# Designing a minibinder for a CdiA tRNase domain protein

The target is a CdiA C-terminal tRNase domain-containing protein from Micromonosporaceae.

Target sequence: MADADGTTIVPDSATPDAHPSPALEALSALVAAGLRADPERVYDLGFDPATGRFRPTEAQTAVRVERLRGVRLHRAPPWSAADWVDQAGHTYDAVGNFPAKYFDQQWGQFRYQITRHARIKAEFVPVDVSQFSPEQIAEVRRFIADTLGPSVFLVGH

Starting binder, the first parent: SSEDEELFFYLLIREGGFTPEEFLEEIEKLTKEQFIEFMEYVEENPNKGLEEYAKYFIKLIKSAQ

A model of the two together, with the target as the first chain:
């Protein structure tokens, strides 16, 4: 065998199978995608003023909404019930972006929150399904199609 | 790509010497100034790789301690 690098071994222990949180995966995805525009705005989309913590999963969902809908989001004012507002003044209140292993346990409450957000919290409800299995995504699609309208839409699929 | 995301995660954990739980705490404590500085570094250095980005990020969060 004439391979120039046939002696190189990549250690298996290098894998982060310590199971990174959704927050760390979201941060890594933002960096790997080469997020270029307005990092202050992106930070604010993920910053939770109630806890004083940065939530990369929320920022990631917001960027997914921006990409899908061709809008630019900002954190909504403190008096707004919505999370985000776009340049045209439309409001958004996102749900989802949680681990698949909790889907069955949370499904009833999840449906309730999607519906509540769509009716009284915001004009649009992005549902981030990025961590769900294909079967779980199908459940969410079916629920939206059967019960809700175009103001509720999926991201991260 | 998801391969790049996993590699970047690995490099961060290795470079920082954190447990995953410790690193989660550090991520959630990121300040706006730290986040902006890091993202501007990445944008201004597109020819550098994930290892250099990970080293810079760890230096940045550890210098605030």
């Amino acid at each position: 065998m004439a391979d120039a690098d046939g002696t190189t071994i990549v250690p298996d222990s290098a894998t982060p199978d310590a199971h990174p949180s959704p927050a760390l995966e979201a941060l890594s995805a933002l960096v790997a995608a080469g997020l270029r525009a307005d990092p202050e705005r992106v930070y604010d989309l993920g910053f939770d003023p109630a806890t004083g913590r940065f939530r990369p999963t929320e920022a990631q969902t917001a960027v997914r909404v921006e990409r899908l809908r061709g809008v630019r989001l900002h954190r909504a004012p403190p008096w707004s019930a919505a999370d985000w507002v776009d340049q045209a003044g439309h409001t958004y209140d996102a749900v989802g972006n949680f681990p698949a292993k909790y889907f069955d346990q949370q499904w009833g409450q999840f449906r309730y929150q999607i519906t509540r957000h769509a009716r009284i919290k915001a004009e649009f409800v992005p549902v981030d399904v990025s961590q769900f299995s294909p079967e779980q995504i199908a459940e969410v699609r079916r629920f939206i199609a059967d019960t809700l309208g175009p103001s509720v839409f999926l991201v991260g699929h | 790509s998801s391969e790049d995301e996993e590699l970047f995660f690995y490099l961060l954990i290795r470079e920082g010497g954190f447990t995953p739980e410790e690193f989660l705490e550090e991520i959630e404590k990121l300040t706006k100034e730290q986040f902006i500085e890091f993202m501007e570094y990445v944008e201004e250095n597109p020819n550098k790789g994930l290892e250099e980005y990970a080293k810079y990020f760890i230096k940045l969060i550890k210098s605030a301690q």

Every structure and outcome here is a computed prediction, untested in the laboratory.

## Helices 2 and 3

What does F35→L + E43→R do? In binder helix 3, F35 rests against target P39, V42, Y43 and F54, while E43 touches target R36.

Result: Predicted affinity decreases sharply. The leucine retains only target Y43, while the arginine touches target L35 and hydrogen-bonds to the backbone of G34 and A37. Lost packing may outweigh the new bonds, though either change could be responsible.

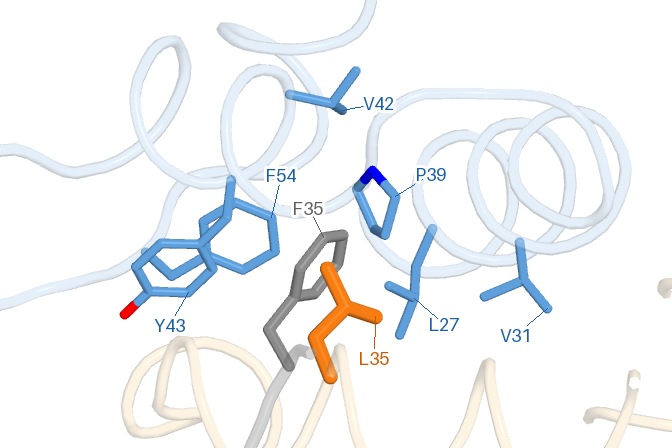
F35→L near target P39, V42, Y43 and F54, with the old side chain gray, the new one orange and target residues blue. The close-ups each come from a single predicted structure, whose polar contacts are dashed; only those that persist from model to model count as bonds in the text.

How about I27→E + F38→M? Binder I27, in helix 2, lies against target L24, L27 and P56, and binder F38 meets target V31.

Result: The predicted effect is negative. The binder shifts, the glutamate touches target A23 and P56, and the methionine finds no steady partner. A charge on this nonpolar patch is probably costly, and losing the ring may add to the cost.

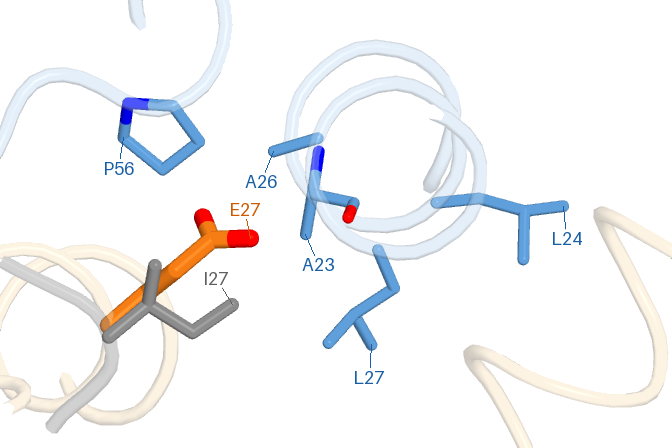
I27→E among target A23, L24, L27 and P56.

What follows from L24→Q + K32→N? Binder L24 only grazes target S21 and A23. Binder K32 lies along target E40 and Y43 and forms salt bridges with E40 and D44.

Result: The pair is predicted to impair binding severely, and the binder cannot be placed reliably. Asparagine is short and neutral, so loss of the salt bridges is a plausible cause.

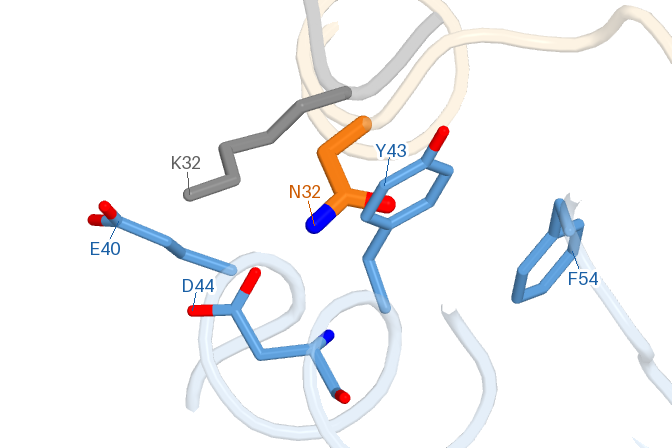
K32→N, overlaid on the parent's pose, near target E40, Y43 and D44.

And F35→Y + M39→I? Binder F35 contacts target P39, V42, Y43 and F54, and M39, a helical turn along, contacts target V31 and P39.

Result: Predicted affinity increases, and this variant becomes the parent. In a shifted pose, the tyrosine keeps the ring's partners, adds target L30 and hydrogen-bonds to the backbone of target L30 and G34. The isoleucine meets target G34 and P39, and binder helix 1 makes new contacts. The gain may come from either side chain or from the new seating.

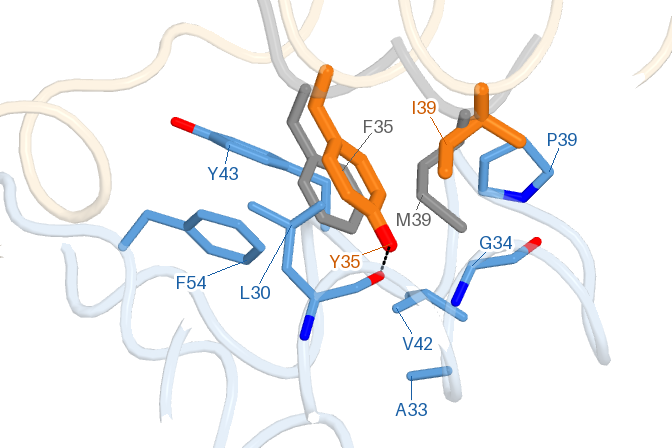
F35→Y + M39→I beside target L30, G34, P39 and Y43.

## Around target L27 and F54

What happens with F9→V + Y35→M? Binder F9, in helix 1, covers target A23, L24 and L27. Binder Y35 has its backbone hydrogen bonds and sits among target L30, P39, V42, Y43 and F54.

Result: The predicted effect is strongly negative. The binder moves, leaving valine against target P20 and L24, and methionine against target L27, L35, Y43 and F54 without the hydrogen bonds. Removing both rings at once may unsettle the fit.

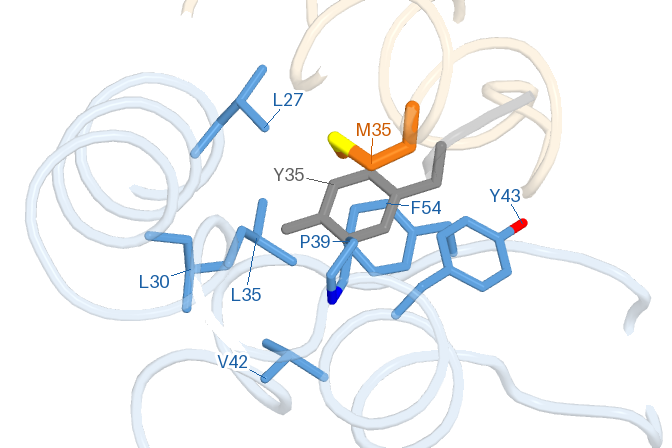
Y35→M among target L27, L35, Y43 and F54.

How does E28→D + Y35→F fare? Binder E28 forms salt bridges with target R53 and R55 and a backbone-to-backbone hydrogen bond with F54. Binder Y35 bonds to the backbone of target L30 and G34.

Result: This variant is predicted to diminish binding greatly. As the pose shifts, aspartate keeps the backbone bond but bridges only to target R53. Phenylalanine, having no hydroxyl, loses the tyrosine's hydrogen bonds. Both losses could contribute.

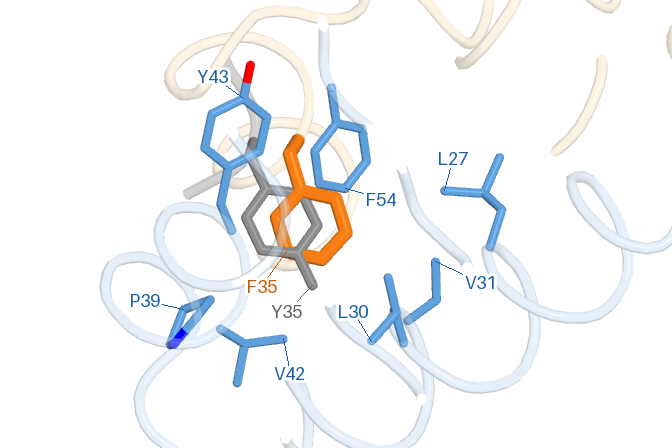
Y35→F near target L27, L30, P39 and Y43.

What if the pair is F23→N + E28→D? Binder F23 touches target L27, while binder E28 spans target R53 and R55.

Result: Predicted affinity again decreases steeply. The binder shifts, asparagine meets target L24, and aspartate bridges only to target R55. Both aspartate variants suggest that the shorter acid cannot bridge the two arginines together, although neither tests it alone.

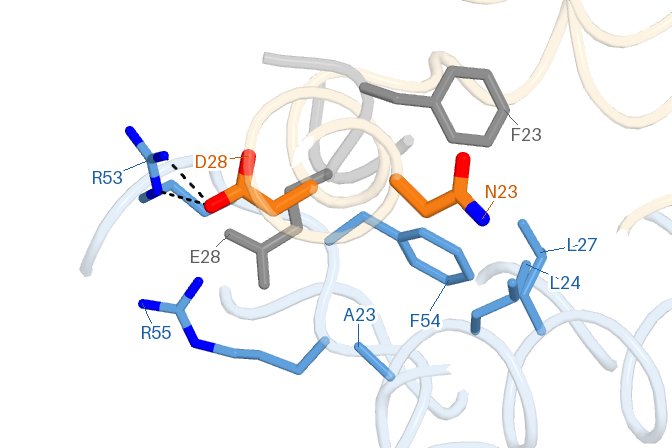
F23→N + E28→D with target L24, L27, R53 and R55.

## The turn into helix 3 and its flanks

What comes of K29→S + I36→V? Binder K29 has no lasting contact with the target, and binder I36 leans on target P39 and E40.

Result: The pair is predicted to improve binding, and both changes are carried forward. Serine brushes target R53 and valine stays on target P39. Farther away, binder E6, Y10 and P20 pick up target S21, P20 and H19 respectively, while some other helix 1 contacts lapse. The local contacts do not explain the gain.

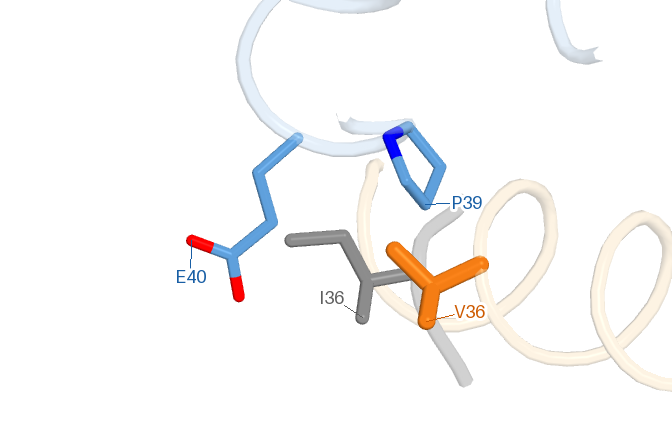
I36→V beside target P39 and E40.

Where does Y10→L + L30→V lead? Binder Y10 touches target P20. Binder L30, in the loop, contacts target L30 and F54 and hydrogen-bonds through its backbone to target Y43.

Result: Predicted affinity is about unchanged, so the parent stays. The new leucine skims target S21, and valine keeps target F54 and the bond to Y43. A bond made by the backbone can plausibly survive a change of side chain.

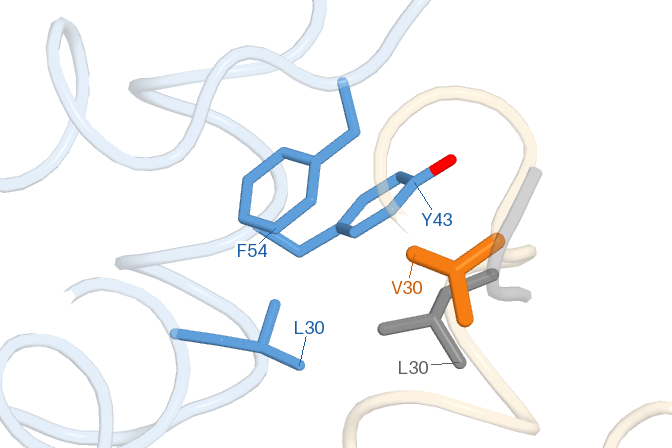
Binder L30→V near target L30, Y43 and F54.

What about K32→W + I39→L? Binder K32 lies against target E40 and Y43 and pairs with D44, while binder I39 touches target G34 and P39.

Result: The predicted effect is very negative, and no trustworthy pose emerges. Tryptophan puts bulk in place of a positive charge beside two target acids, a likely mismatch, though leucine's different branching may also matter.

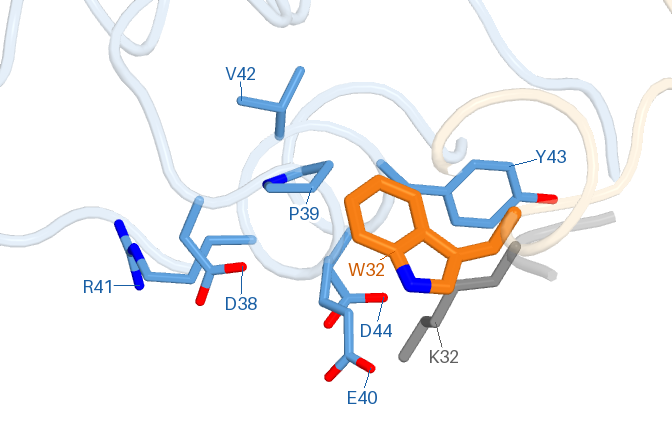
K32→W, superimposed on the parent's pose, near target E40, Y43 and D44.

What would T31→F + Y35→L do? Binder T31, in the loop, has only glancing contact with target Y43. Binder Y35 occupies the patch around target P39, Y43 and F54, bonded to the backbone of target L30 and G34.

Result: The variant is predicted to impair binding greatly, and its placement is uncertain. Leucine cannot make the hydroxyl's bonds, and a large ring may disturb the loop, but neither explanation is established.

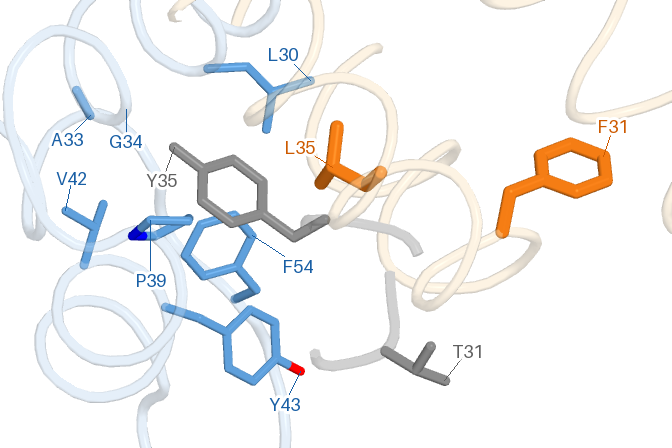
T31→F + Y35→L, laid over the parent's pose, with target G34, Y43 and F54.

## Facing target A23, G34 and Y43

How does the interface take I27→Y + I39→Y? Binder I27 contacts target A26, L27 and P56, and binder I39 contacts target G34 and P39.

Result: Predicted affinity decreases markedly. Binder Y27 meets target F54 and P56, while Y39 adds target L30 and a hydrogen bond to the backbone of G34. The pose shifts, however, and helix 1 loses contacts with target P20, S21 and A23. The larger rings may lever the binder out of position.

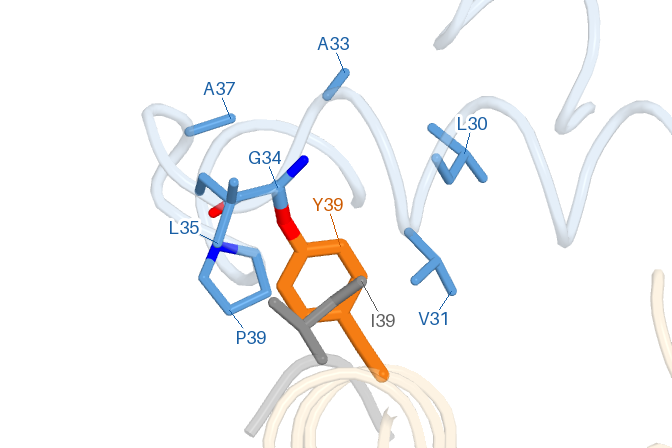
I39→Y beside target L30, G34 and P39.

What is the effect of L24→I + Y35→A? Binder L24 touches target A23. Binder Y35 contacts target L30, P39, V42, Y43 and F54, besides making its hydrogen bonds.

Result: The pair is predicted to boost binding and becomes the parent. Isoleucine reaches target P22 as well as A23, while alanine retains only target Y43. Binder F23 and F38 now meet target L27, and binder I39 gains target L30. A small residue at 35 may let its neighbors settle closer, though the change at 24 could share the credit. In this setting the tyrosine appears dispensable, despite all its contacts.

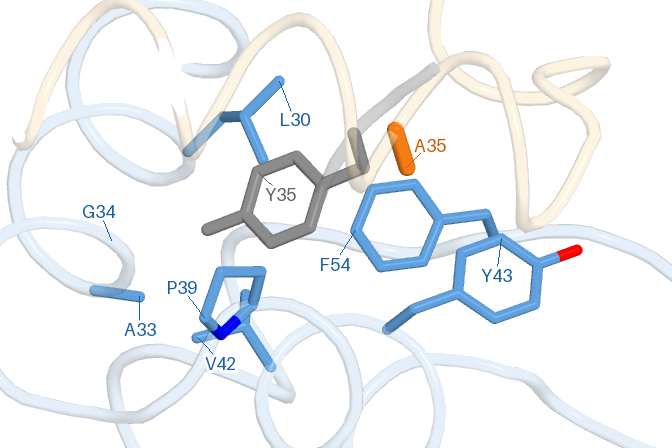
Y35→A among target L30, P39, Y43 and F54.

And Y10→E + L30→M? Binder Y10 rests on target P20, and binder L30 touches target F54 while its backbone bonds to target Y43.

Result: The predicted effect is roughly neutral, and the parent is kept. Methionine preserves both loop interactions. Glutamate only grazes target S21, and binder E6 and P20 lose contacts nearby, which suggests that this edge contributes little.

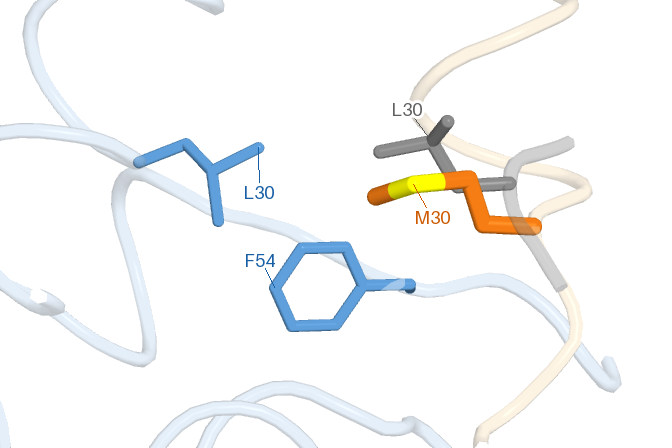
Binder L30→M next to target L30 and F54.

## Helices 1, 3 and 4

What does E6→L + V42→R bring? Binder E6 hydrogen-bonds to target S21, and binder V42 sits against target V31 and L35.

Result: These changes are predicted to diminish binding sharply. In a shifted pose, leucine touches target P20 and arginine keeps only target V31. The S21 bond has been lost before at little predicted cost, so the long, charged arginine on a nonpolar patch is the likelier cause.

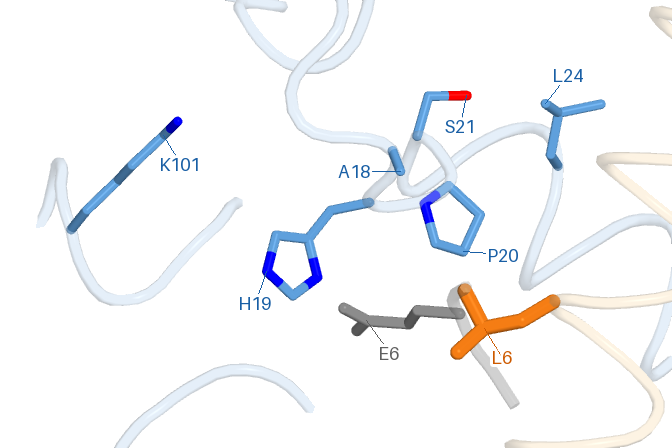
E6→L near target P20, S21 and L24.

How about V36→G + I39→K? Binder V36 touches target P39 and E40, and binder I39 nestles among target L30, G34, P39 and V42.

Result: Predicted affinity decreases greatly, with no dependable pose. Glycine tends to destabilize helices and lysine would bring charge into a nonpolar site, so either could be at fault.

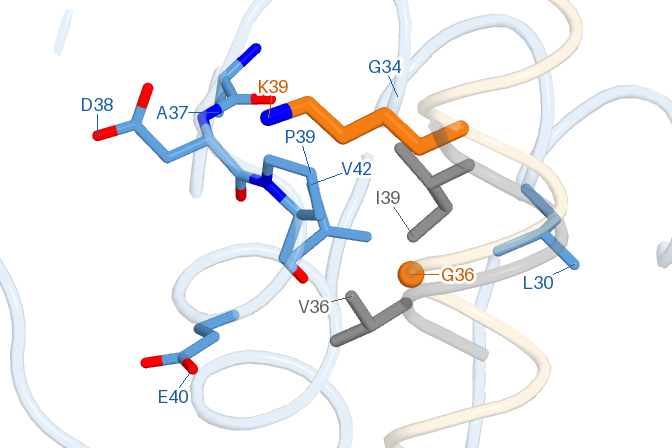
V36→G + I39→K, overlaid on the parent's pose, with target L30, G34, P39 and E40.

What happens with E3→L + Y10→E? Binder E3 has no regular partner on the target, while binder Y10 contacts target P20.

Result: Predicted binding is much the same, and neither change is kept. Leucine reaches target A18, and glutamate makes no steady contact. Once more, the ring at binder position 10 seems optional.

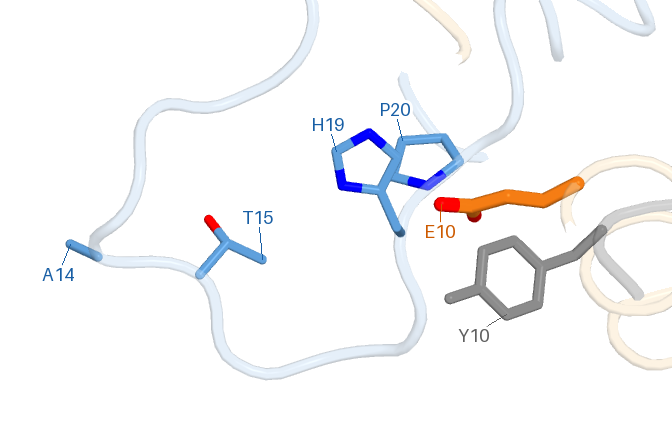
Y10→E near target A14, T15, H19 and P20.

What of V36→L + A54→G? Binder V36 lies against target P39 and E40, and A54, in binder helix 4, just reaches target L27.

Result: The predicted effect is strongly negative, and the binder has no reliable placement from which to read contacts. Leucine may crowd target P39, or glycine may loosen helix 4.

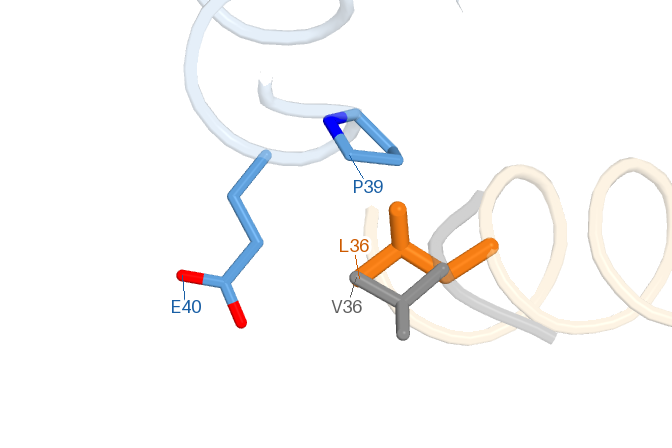
V36→L beside target P39 and E40.

How does F38→Y + Y53→H turn out? Binder F38 covers target L27, L30 and V31, and binder Y53, in helix 4, also touches target V31.

Result: The pair is predicted to impair binding severely. The new tyrosine keeps the same partners, but histidine loses target V31, and binder F9 loses target A23 and L24 as helix 1 trades contacts. Both changes add polarity near a hydrophobic surface, which may explain the penalty.

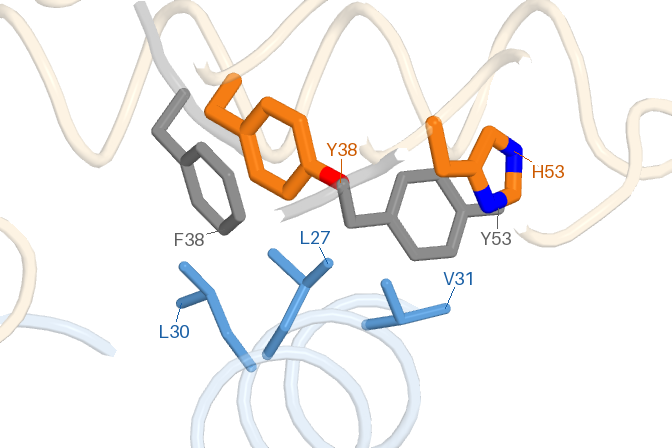
F38→Y + Y53→H facing target L27, L30 and V31.

## The whole interface

The best design overall is: SSEDEELFFYLLIREGGFTPEEFIEEIESLTKEQAVEFIEYVEENPNKGLEEYAKYFIKLIKSAQ

It differs from the start by L24→I + K29→S + F35→A + I36→V + M39→I, with position 35 passing through tyrosine on the way. Its predicted binding is far better than the starting binder's, and its interface is modelled with confidence.

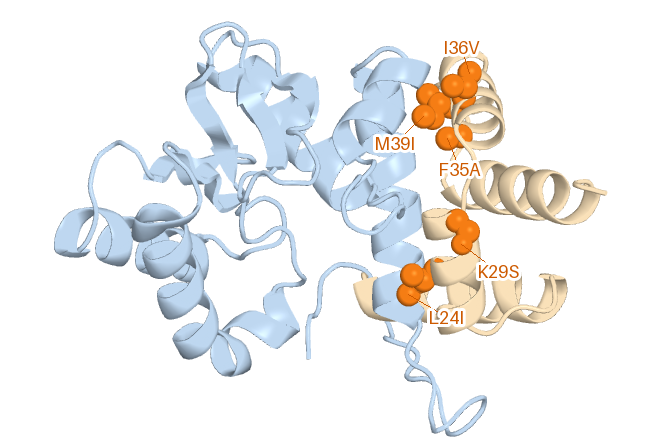
The final complex, with the target pale blue, the binder pale orange and the side chains that differ from the start as orange spheres.

What does this target want from a binder? Because the changes came in pairs, each position's role is an inference. The predictions favor nonpolar cover for the target helix from A23 to L35, supplied by rings at binder F9, F23, F38 and Y53 and aliphatic side chains at I24, I27, I39, V42 and L50. Near target P39 and Y43, they favor the compact combination of binder A35, V36 and I39, although tyrosine is also accommodated at 35.

Around this patch, they favor charges with enough reach: binder E25 for target R53, binder E28 for target R53 and R55, and binder K32 for target D44. Binder S29 adds a hydrogen bond to target R53, and the backbones of binder E28 and L30 bond to target F54 and Y43 respectively. Binder position 30 accepts leucine, valine or methionine, and positions 3 and 10 appear tolerant.

On the binder, the predictions argue against charge at 27, 39 or 42, tyrosines at 27 and 39 together, a shorter acid at 28, loss of the lysine at 32, more polar rings at 38 and 53, and glycine within helices 3 and 4.